The binder covers a surface of a CHY-type domain-containing protein from Micrococcales, made up of two short helices and an exposed loop and rich in histidines and acidic residues. The binder is an 89-residue minibinder that presents β-strands and a helix to this surface. All structures and binding effects described here are computed, and none is measured.

Target sequence: MRDAPLDSHGIRVHGLPIDAETRCVHWNGPSDVVAIRFHCCDRFYPCHDCHEAVADHPSEVWDADEREVHALLCGACGATHAIETYLGVESCPACGAAFNPGCRLHRHLYFG

Starting binder sequence: EKEKFKFYIYLYRKKGDKRIFGFSVETEDGYLRMFEFEVPKEKAIEIYKRLKKKIIGRDLSDEEVIKIIEIIKDIFGVDYKEYDDKPKN

In silico complex, binder last:
């Protein structure tokens, strides 16, 4: 699968995003407005499936002692958040946009 | 009708040249089983490359998942740790 990046609020989002709020071909509901920066390549992707579809390397999970890293992009407003902040909220602290609660199922793919 | 599973591959970093190679299996109703193997980095990358070609973008049957786990165990020559994690939603 070929990388098809789009910019979200001046931040390049890799993988298969379909709009500037970081919705992608895999997750495109109203609350699918989150992109994650991956430790392995320092790129934002809308989801793990996007990374696996276009990357030539396995994803690497952020260590539990790296939770101050701003690896969360809110596609609704362009704010980035620390991992620790993202894990403690259900909506963007900057703009109030709801985050898809189904993303909790896949946190082990991104954060240690 | 056979149940289909989605699978995911991930790595945790460890001290030195070790990694935790993770393989998680998700049912259509969101039940997760996670299998983690502590291995040298080079073996984790080799297994990733072999599995990516065979399983990325496919729904897998229960039999296919079992065979993949057995192949990983044989290649690494070690046992795995298994975790069940059903998310709160």

Each step makes replacements in the template, the best design so far, and is compared with it. Replacements always refer to the binder.

The first step is p.Arg13Lys + p.Ser24Tyr. Arg13, on the first strand, forms salt bridges with target Asp63 and Glu66 and hydrogen-bonds to His39 and the Val61 backbone. Ser24, on the second, hydrogen-bonds to target His108. The variant is predicted to bind far more weakly than the template. No reliable complex emerges. Lysine keeps the charge but may not reproduce arginine's spread of hydrogen bonds, and tyrosine may crowd His108.

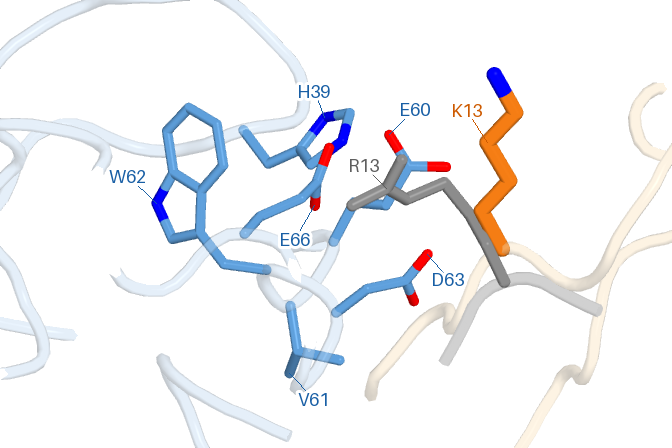
The p.Arg13Lys site, with the old side chain gray, the new one orange, and target residues, including His39, Asp63 and Glu66, blue. Only one of the repeated predictions is pictured each time, with dashes for its possible hydrogen bonds; only those that persist from model to model count as bonds in the text.

In p.Leu11Ala + p.Tyr12Leu, Leu11 rests on target Pro58 and pairs its backbone with Ser59 and Val61, while Tyr12 lies against Val61. Predicted affinity is about level with the template, which is retained. Both new residues keep these contacts, suggesting that this part of the strand relies mostly on its backbone.

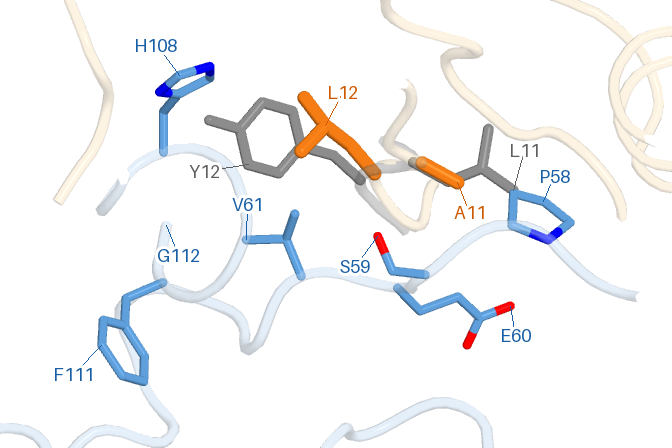
The p.Leu11Ala + p.Tyr12Leu sites beside target Pro58, Ser59 and Val61.

Next, p.Arg13Thr + p.Lys52Arg alters the arginine facing the acidic loop and a helix lysine that hydrogen-bonds to the backbone of target Glu52 and Ala55. The predicted verdict is an impaired binder. Its placement is uncertain. Short, neutral threonine cannot make the salt bridges, a plausible cause, although Arg52 may contribute.

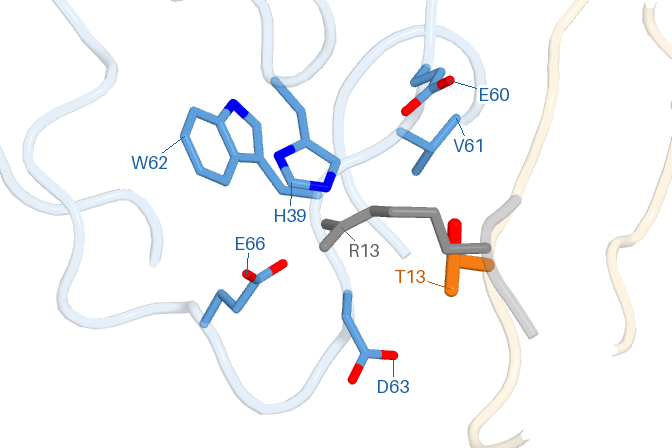
The p.Arg13Thr site with target His39, Asp63 and Glu66.

In p.Tyr10Leu + p.Asn89Glu, Tyr10 packs against target Val61, His108 and Leu109, whereas the terminal Asn89 only grazes Arg104. Modelled binding is impaired. No dependable pose is found. The more extensively engaged Tyr10 is the likelier source, since leucine may not span the gap between the target's loop and helix.

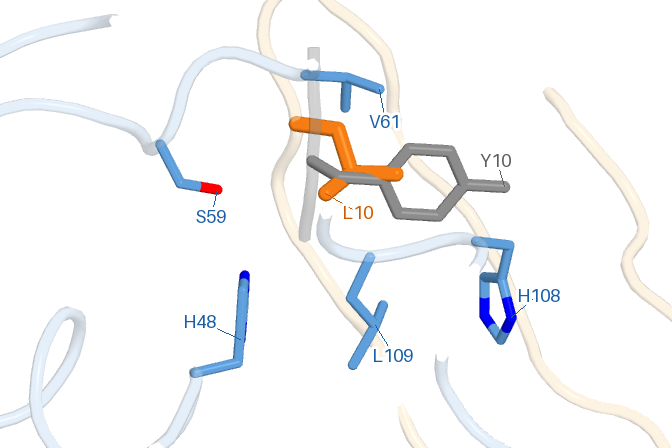
The p.Tyr10Leu site among target Val61, His108 and Leu109.

The step p.Tyr8Glu + p.Leu11Ala revisits the leucine beside target Pro58 and replaces a tyrosine that lies against His48, His106 and Leu109, hydrogen-bonding to His106. A far weaker binder than the template is predicted. The complex cannot be modelled with confidence. Ala11 is tolerated alongside Leu12, so suspicion falls on Glu8, which trades a packing ring for a negative charge near an acidic surface.

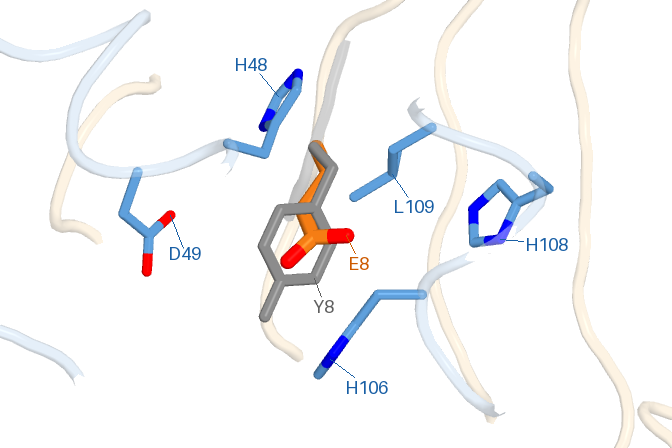
The p.Tyr8Glu site with target His48, Asp49, His106 and Leu109.

With p.Leu11Thr + p.Pro87Gly, the same leucine changes together with a tail proline that touches target Leu105. The binder is expected to gain affinity, and it becomes the template. Thr11 preserves the Pro58 contact and strand pairing and adds a hydrogen bond to the Ser59 backbone, while Gly87 makes no lasting contact. Binder Arg13 gains a salt bridge to Glu60, though Tyr8 and Tyr48 lose hydrogen bonds. The threonine's hydroxyl and preference for strands may explain the gain, but its effect is not isolated.

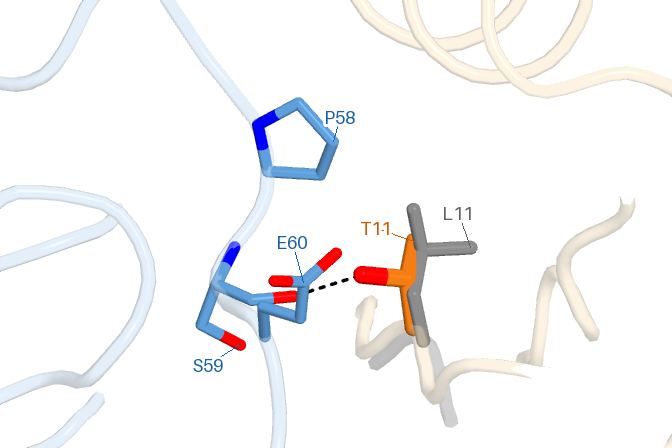
The p.Leu11Thr site beside target Pro58, Ser59 and Glu60.

In p.Phe7Trp + p.Leu32Val, Phe7 just brushes target Glu52, and Leu32, on the third strand, covers Leu105 and His108. The computed verdict is weaker binding. Trp7 finds no steady partner, Val32 reaches only His108, and binder Arg13 loses its bonds to Glu60 and Val61. Reduced coverage of the target helix may matter, although contacts gained elsewhere complicate that reading.

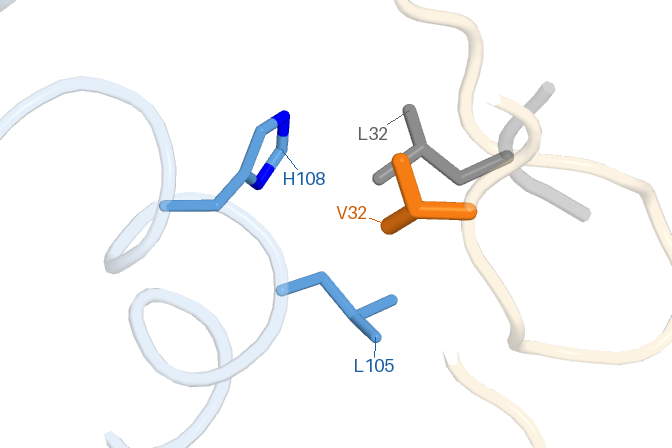
The p.Leu32Val site with target Leu105 and His108.

The pair p.Tyr8His + p.Arg13Gln replaces the ring on target His48, His106 and Leu109 and the arginine bridging Glu60, Asp63 and Glu66. Binding is predicted to be impaired. His8 keeps His48 and Leu109 and hydrogen-bonds to Asp49, but leaves His106. Gln13 holds no stable contact, so the lost charge pairing is probably the larger cost.

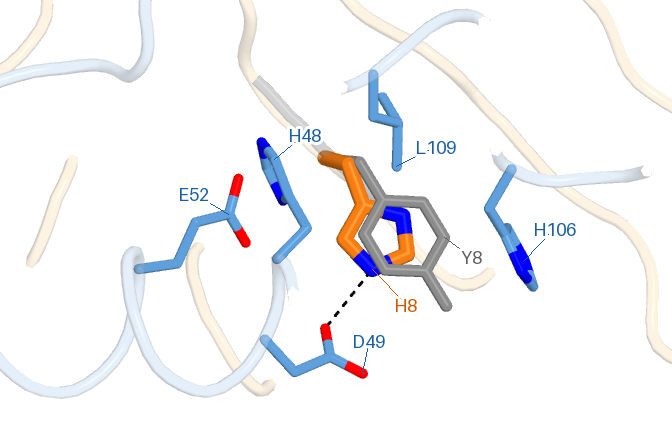
The p.Tyr8His site with target His48, Asp49, His106 and Leu109.

In p.Thr11His + p.Tyr48Met, Thr11 adjoins target Pro58 and Ser59, and Tyr48, on the binder helix, lies along Asp56, His57 and Pro58. This variant is modelled as a far weaker binder. It has no well-defined pose. A ring at position 11 may obstruct strand pairing, and methionine lacks tyrosine's flat face for covering the loop.

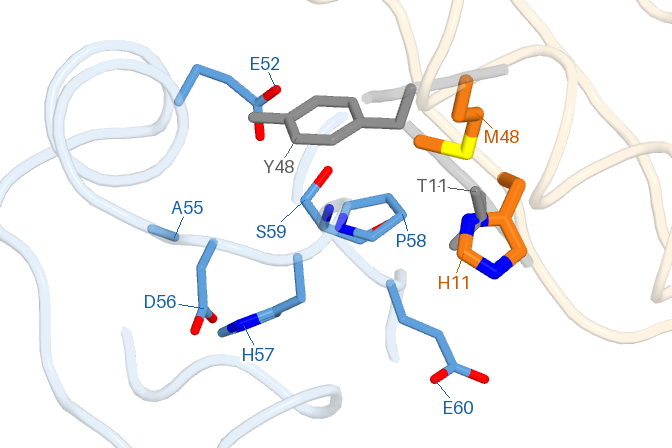
The p.Thr11His + p.Tyr48Met sites along target Asp56 to Ser59.

For p.Met34Ile + p.Lys41Arg, the third-strand Met34 leans on target His108, and the helix residue Lys41 has no regular partner. A loss of affinity is expected. Ile34 scarcely reaches His108, Arg41 remains unengaged, and binder Arg13 loses its hydrogen bond to Val61. Methionine's longer, flexible chain probably fits the histidine better.

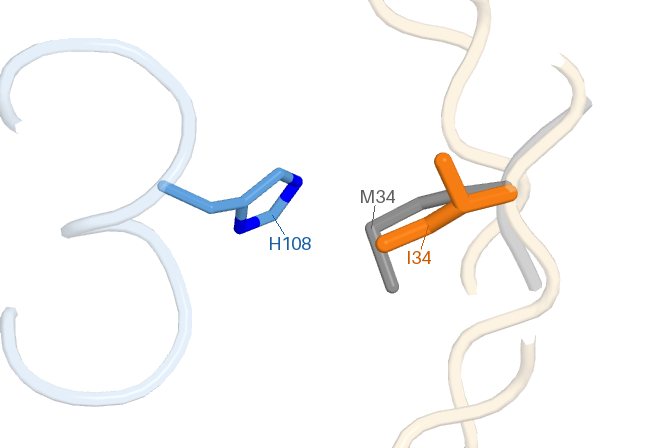
The p.Met34Ile site beside target His108.

The step p.Thr11Tyr + p.Tyr48Gln again changes the residues flanking target Pro58. The predicted verdict is a severely impaired binder. No credible complex results. Bulk at position 11 again coincides with loss of the ring at 48, so either could be responsible.

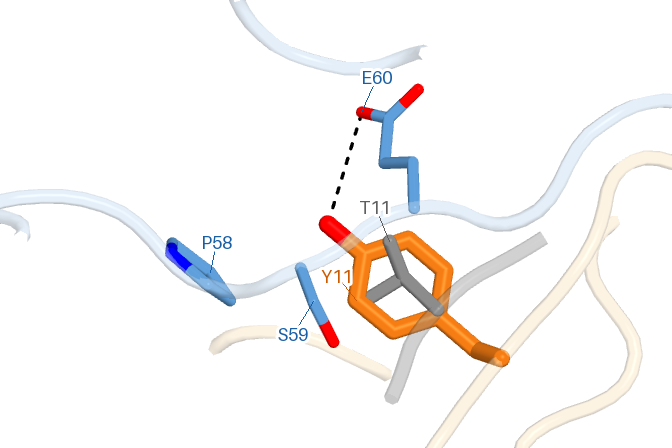
The p.Thr11Tyr site with target Pro58, Ser59 and Glu60.

In p.Arg19Tyr + p.Tyr48Trp, the second-strand Arg19 forms a salt bridge with target Glu60, and Tyr48 covers Asp56 to Pro58. Predicted binding is greatly improved, and the variant becomes the template. Trp48 keeps the loop contacts and both packs against and hydrogen-bonds to target Glu52, while Tyr19 merely skims Pro58. Binder Ile45 and Ile56 now meet Pro58 and Ala53, respectively, although Arg13 leaves His39. The broad indole plausibly seats the helix better, but a contribution from Tyr19 cannot be excluded.

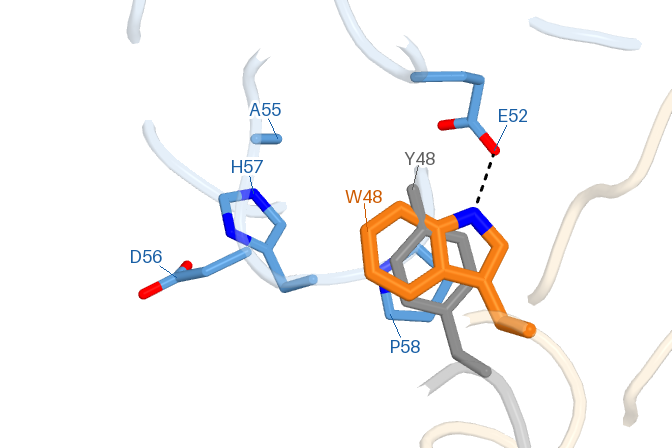
The p.Tyr48Trp site with target Glu52, Asp56, His57 and Pro58.

The pair p.Lys52Glu + p.Ile56Phe alters the lysine bonded to the backbone of target Glu52 and Ala55 and a loop isoleucine resting on Glu52 and Ala53. The variant is computed to bind far more weakly than the template. Phe56 retains the packing, but the new glutamate loses the hydrogen bonds. Lysine probably caps the exposed carbonyls at the end of the target helix, where a carboxylate would be repelled.

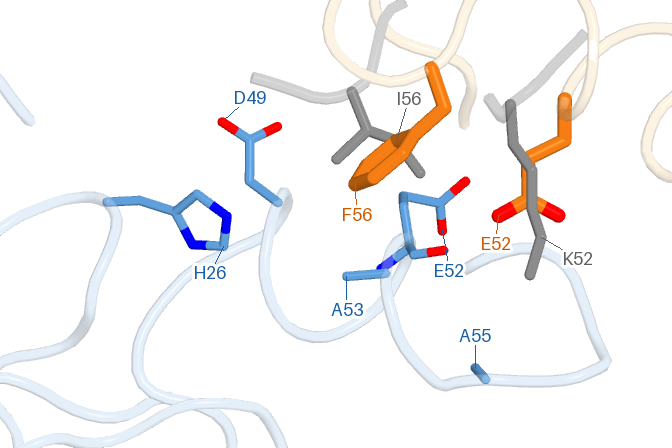
The p.Lys52Glu + p.Ile56Phe sites with target Glu52, Ala53 and Ala55.

In p.Glu26Pro + p.Lys52Glu, that lysine changes along with the second-strand Glu26, which hydrogen-bonds to target His106. A large drop in affinity is predicted. The binder's position is unresolved. The recurrence strengthens the case against glutamate at 52, though proline may also disrupt the strand.

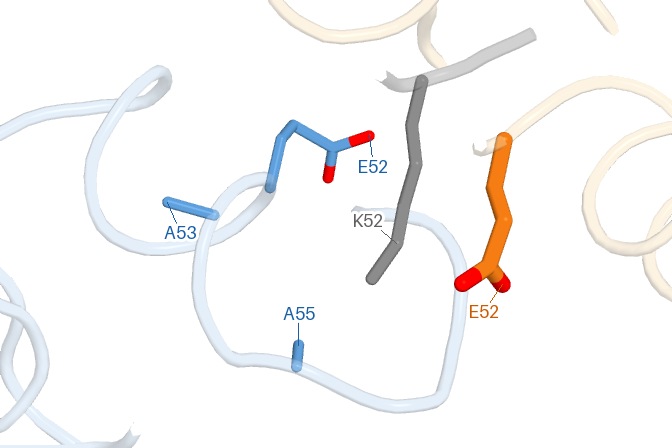
The p.Lys52Glu site near target Glu52, Ala53 and Ala55.

The step p.Trp48Tyr + p.Gly57Asn replaces the indole spanning target Glu52 to Pro58 and a loop glycine in faint contact with Asp49. The modelled verdict is an impaired binder. Tyr48 still hydrogen-bonds to Glu52 but misses Asp56, and Asn57 has no steady partner. The contacts of binder Ile45 with Pro58 and Ile56 with Ala53 disappear. This suggests that tryptophan helps through its breadth more than its hydrogen bond, although losing glycine's flexibility may also count.

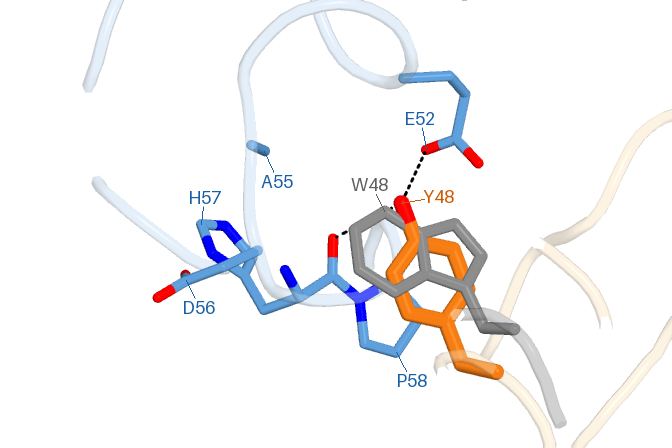
The p.Trp48Tyr site with target Glu52, Asp56, His57 and Pro58.

In p.Tyr12Lys + p.Glu26Ile, Tyr12 now only grazes target Glu60 and Val61, and Glu26 hydrogen-bonds to His106. Computed binding is improved, and both replacements are carried forward. Lys12 packs against Val61, Ile26 gives up the hydrogen bond for nonpolar contact with Leu105, and binder Arg13 regains His39 and the Val61 backbone. Isoleucine likely suits the neighboring leucine, and the shift toward positive charge may suit the acidic target.

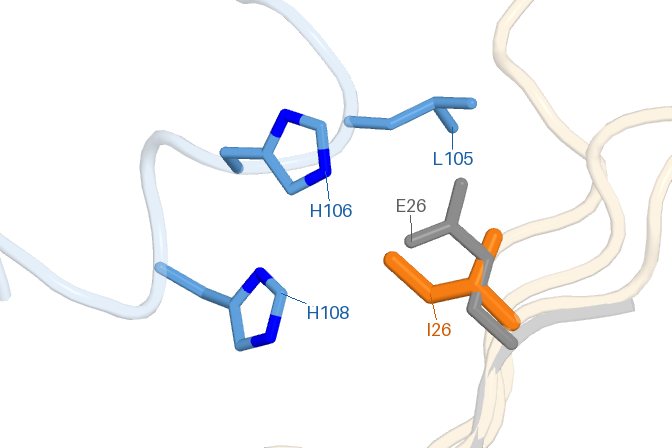
The p.Glu26Ile site with target Leu105, His106 and His108.

This variant is the best overall, with a confidently modelled interface and far stronger predicted binding than the starting design. It carries p.Leu11Thr + p.Tyr12Lys + p.Arg19Tyr + p.Glu26Ile + p.Tyr48Trp + p.Pro87Gly, and its Tyr19 hydrogen-bonds to target Glu60.

Final binder sequence: EKEKFKFYIYTKRKKGDKYIFGFSVITEDGYLRMFEFEVPKEKAIEIWKRLKKKIIGRDLSDEEVIKIIEIIKDIFGVDYKEYDDKGKN

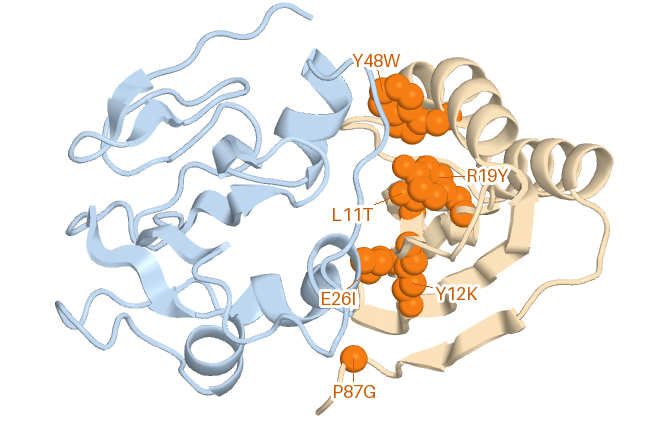
The final complex, with the target pale blue, the binder pale orange, and side chains that differ from the start as orange spheres.

The predictions favor a binder whose first strand pairs with target Ser59 and Val61, with a compact residue such as threonine at position 11, tyrosines at 8 and 10 against His48, Val61 and Leu109, and arginine at 13 reaching Asp63 and Glu66. Position 12 is more permissive. Over target Leu105 and His108, they favor small, polar Ser24 and nonpolar Ile26, Leu32 and Met34. On the binder helix, they favor tryptophan at 48 across target Glu52 to Pro58 and lysine at 52 at the end of the target helix.

Because every step pairs replacements, these individual preferences remain inferences. On that basis, the changes to avoid are acidic residues at 8 or 52, rings at 11, nonaromatic residues at 10 or 48, shorter side chains at 32 or 34, and loss of Arg13.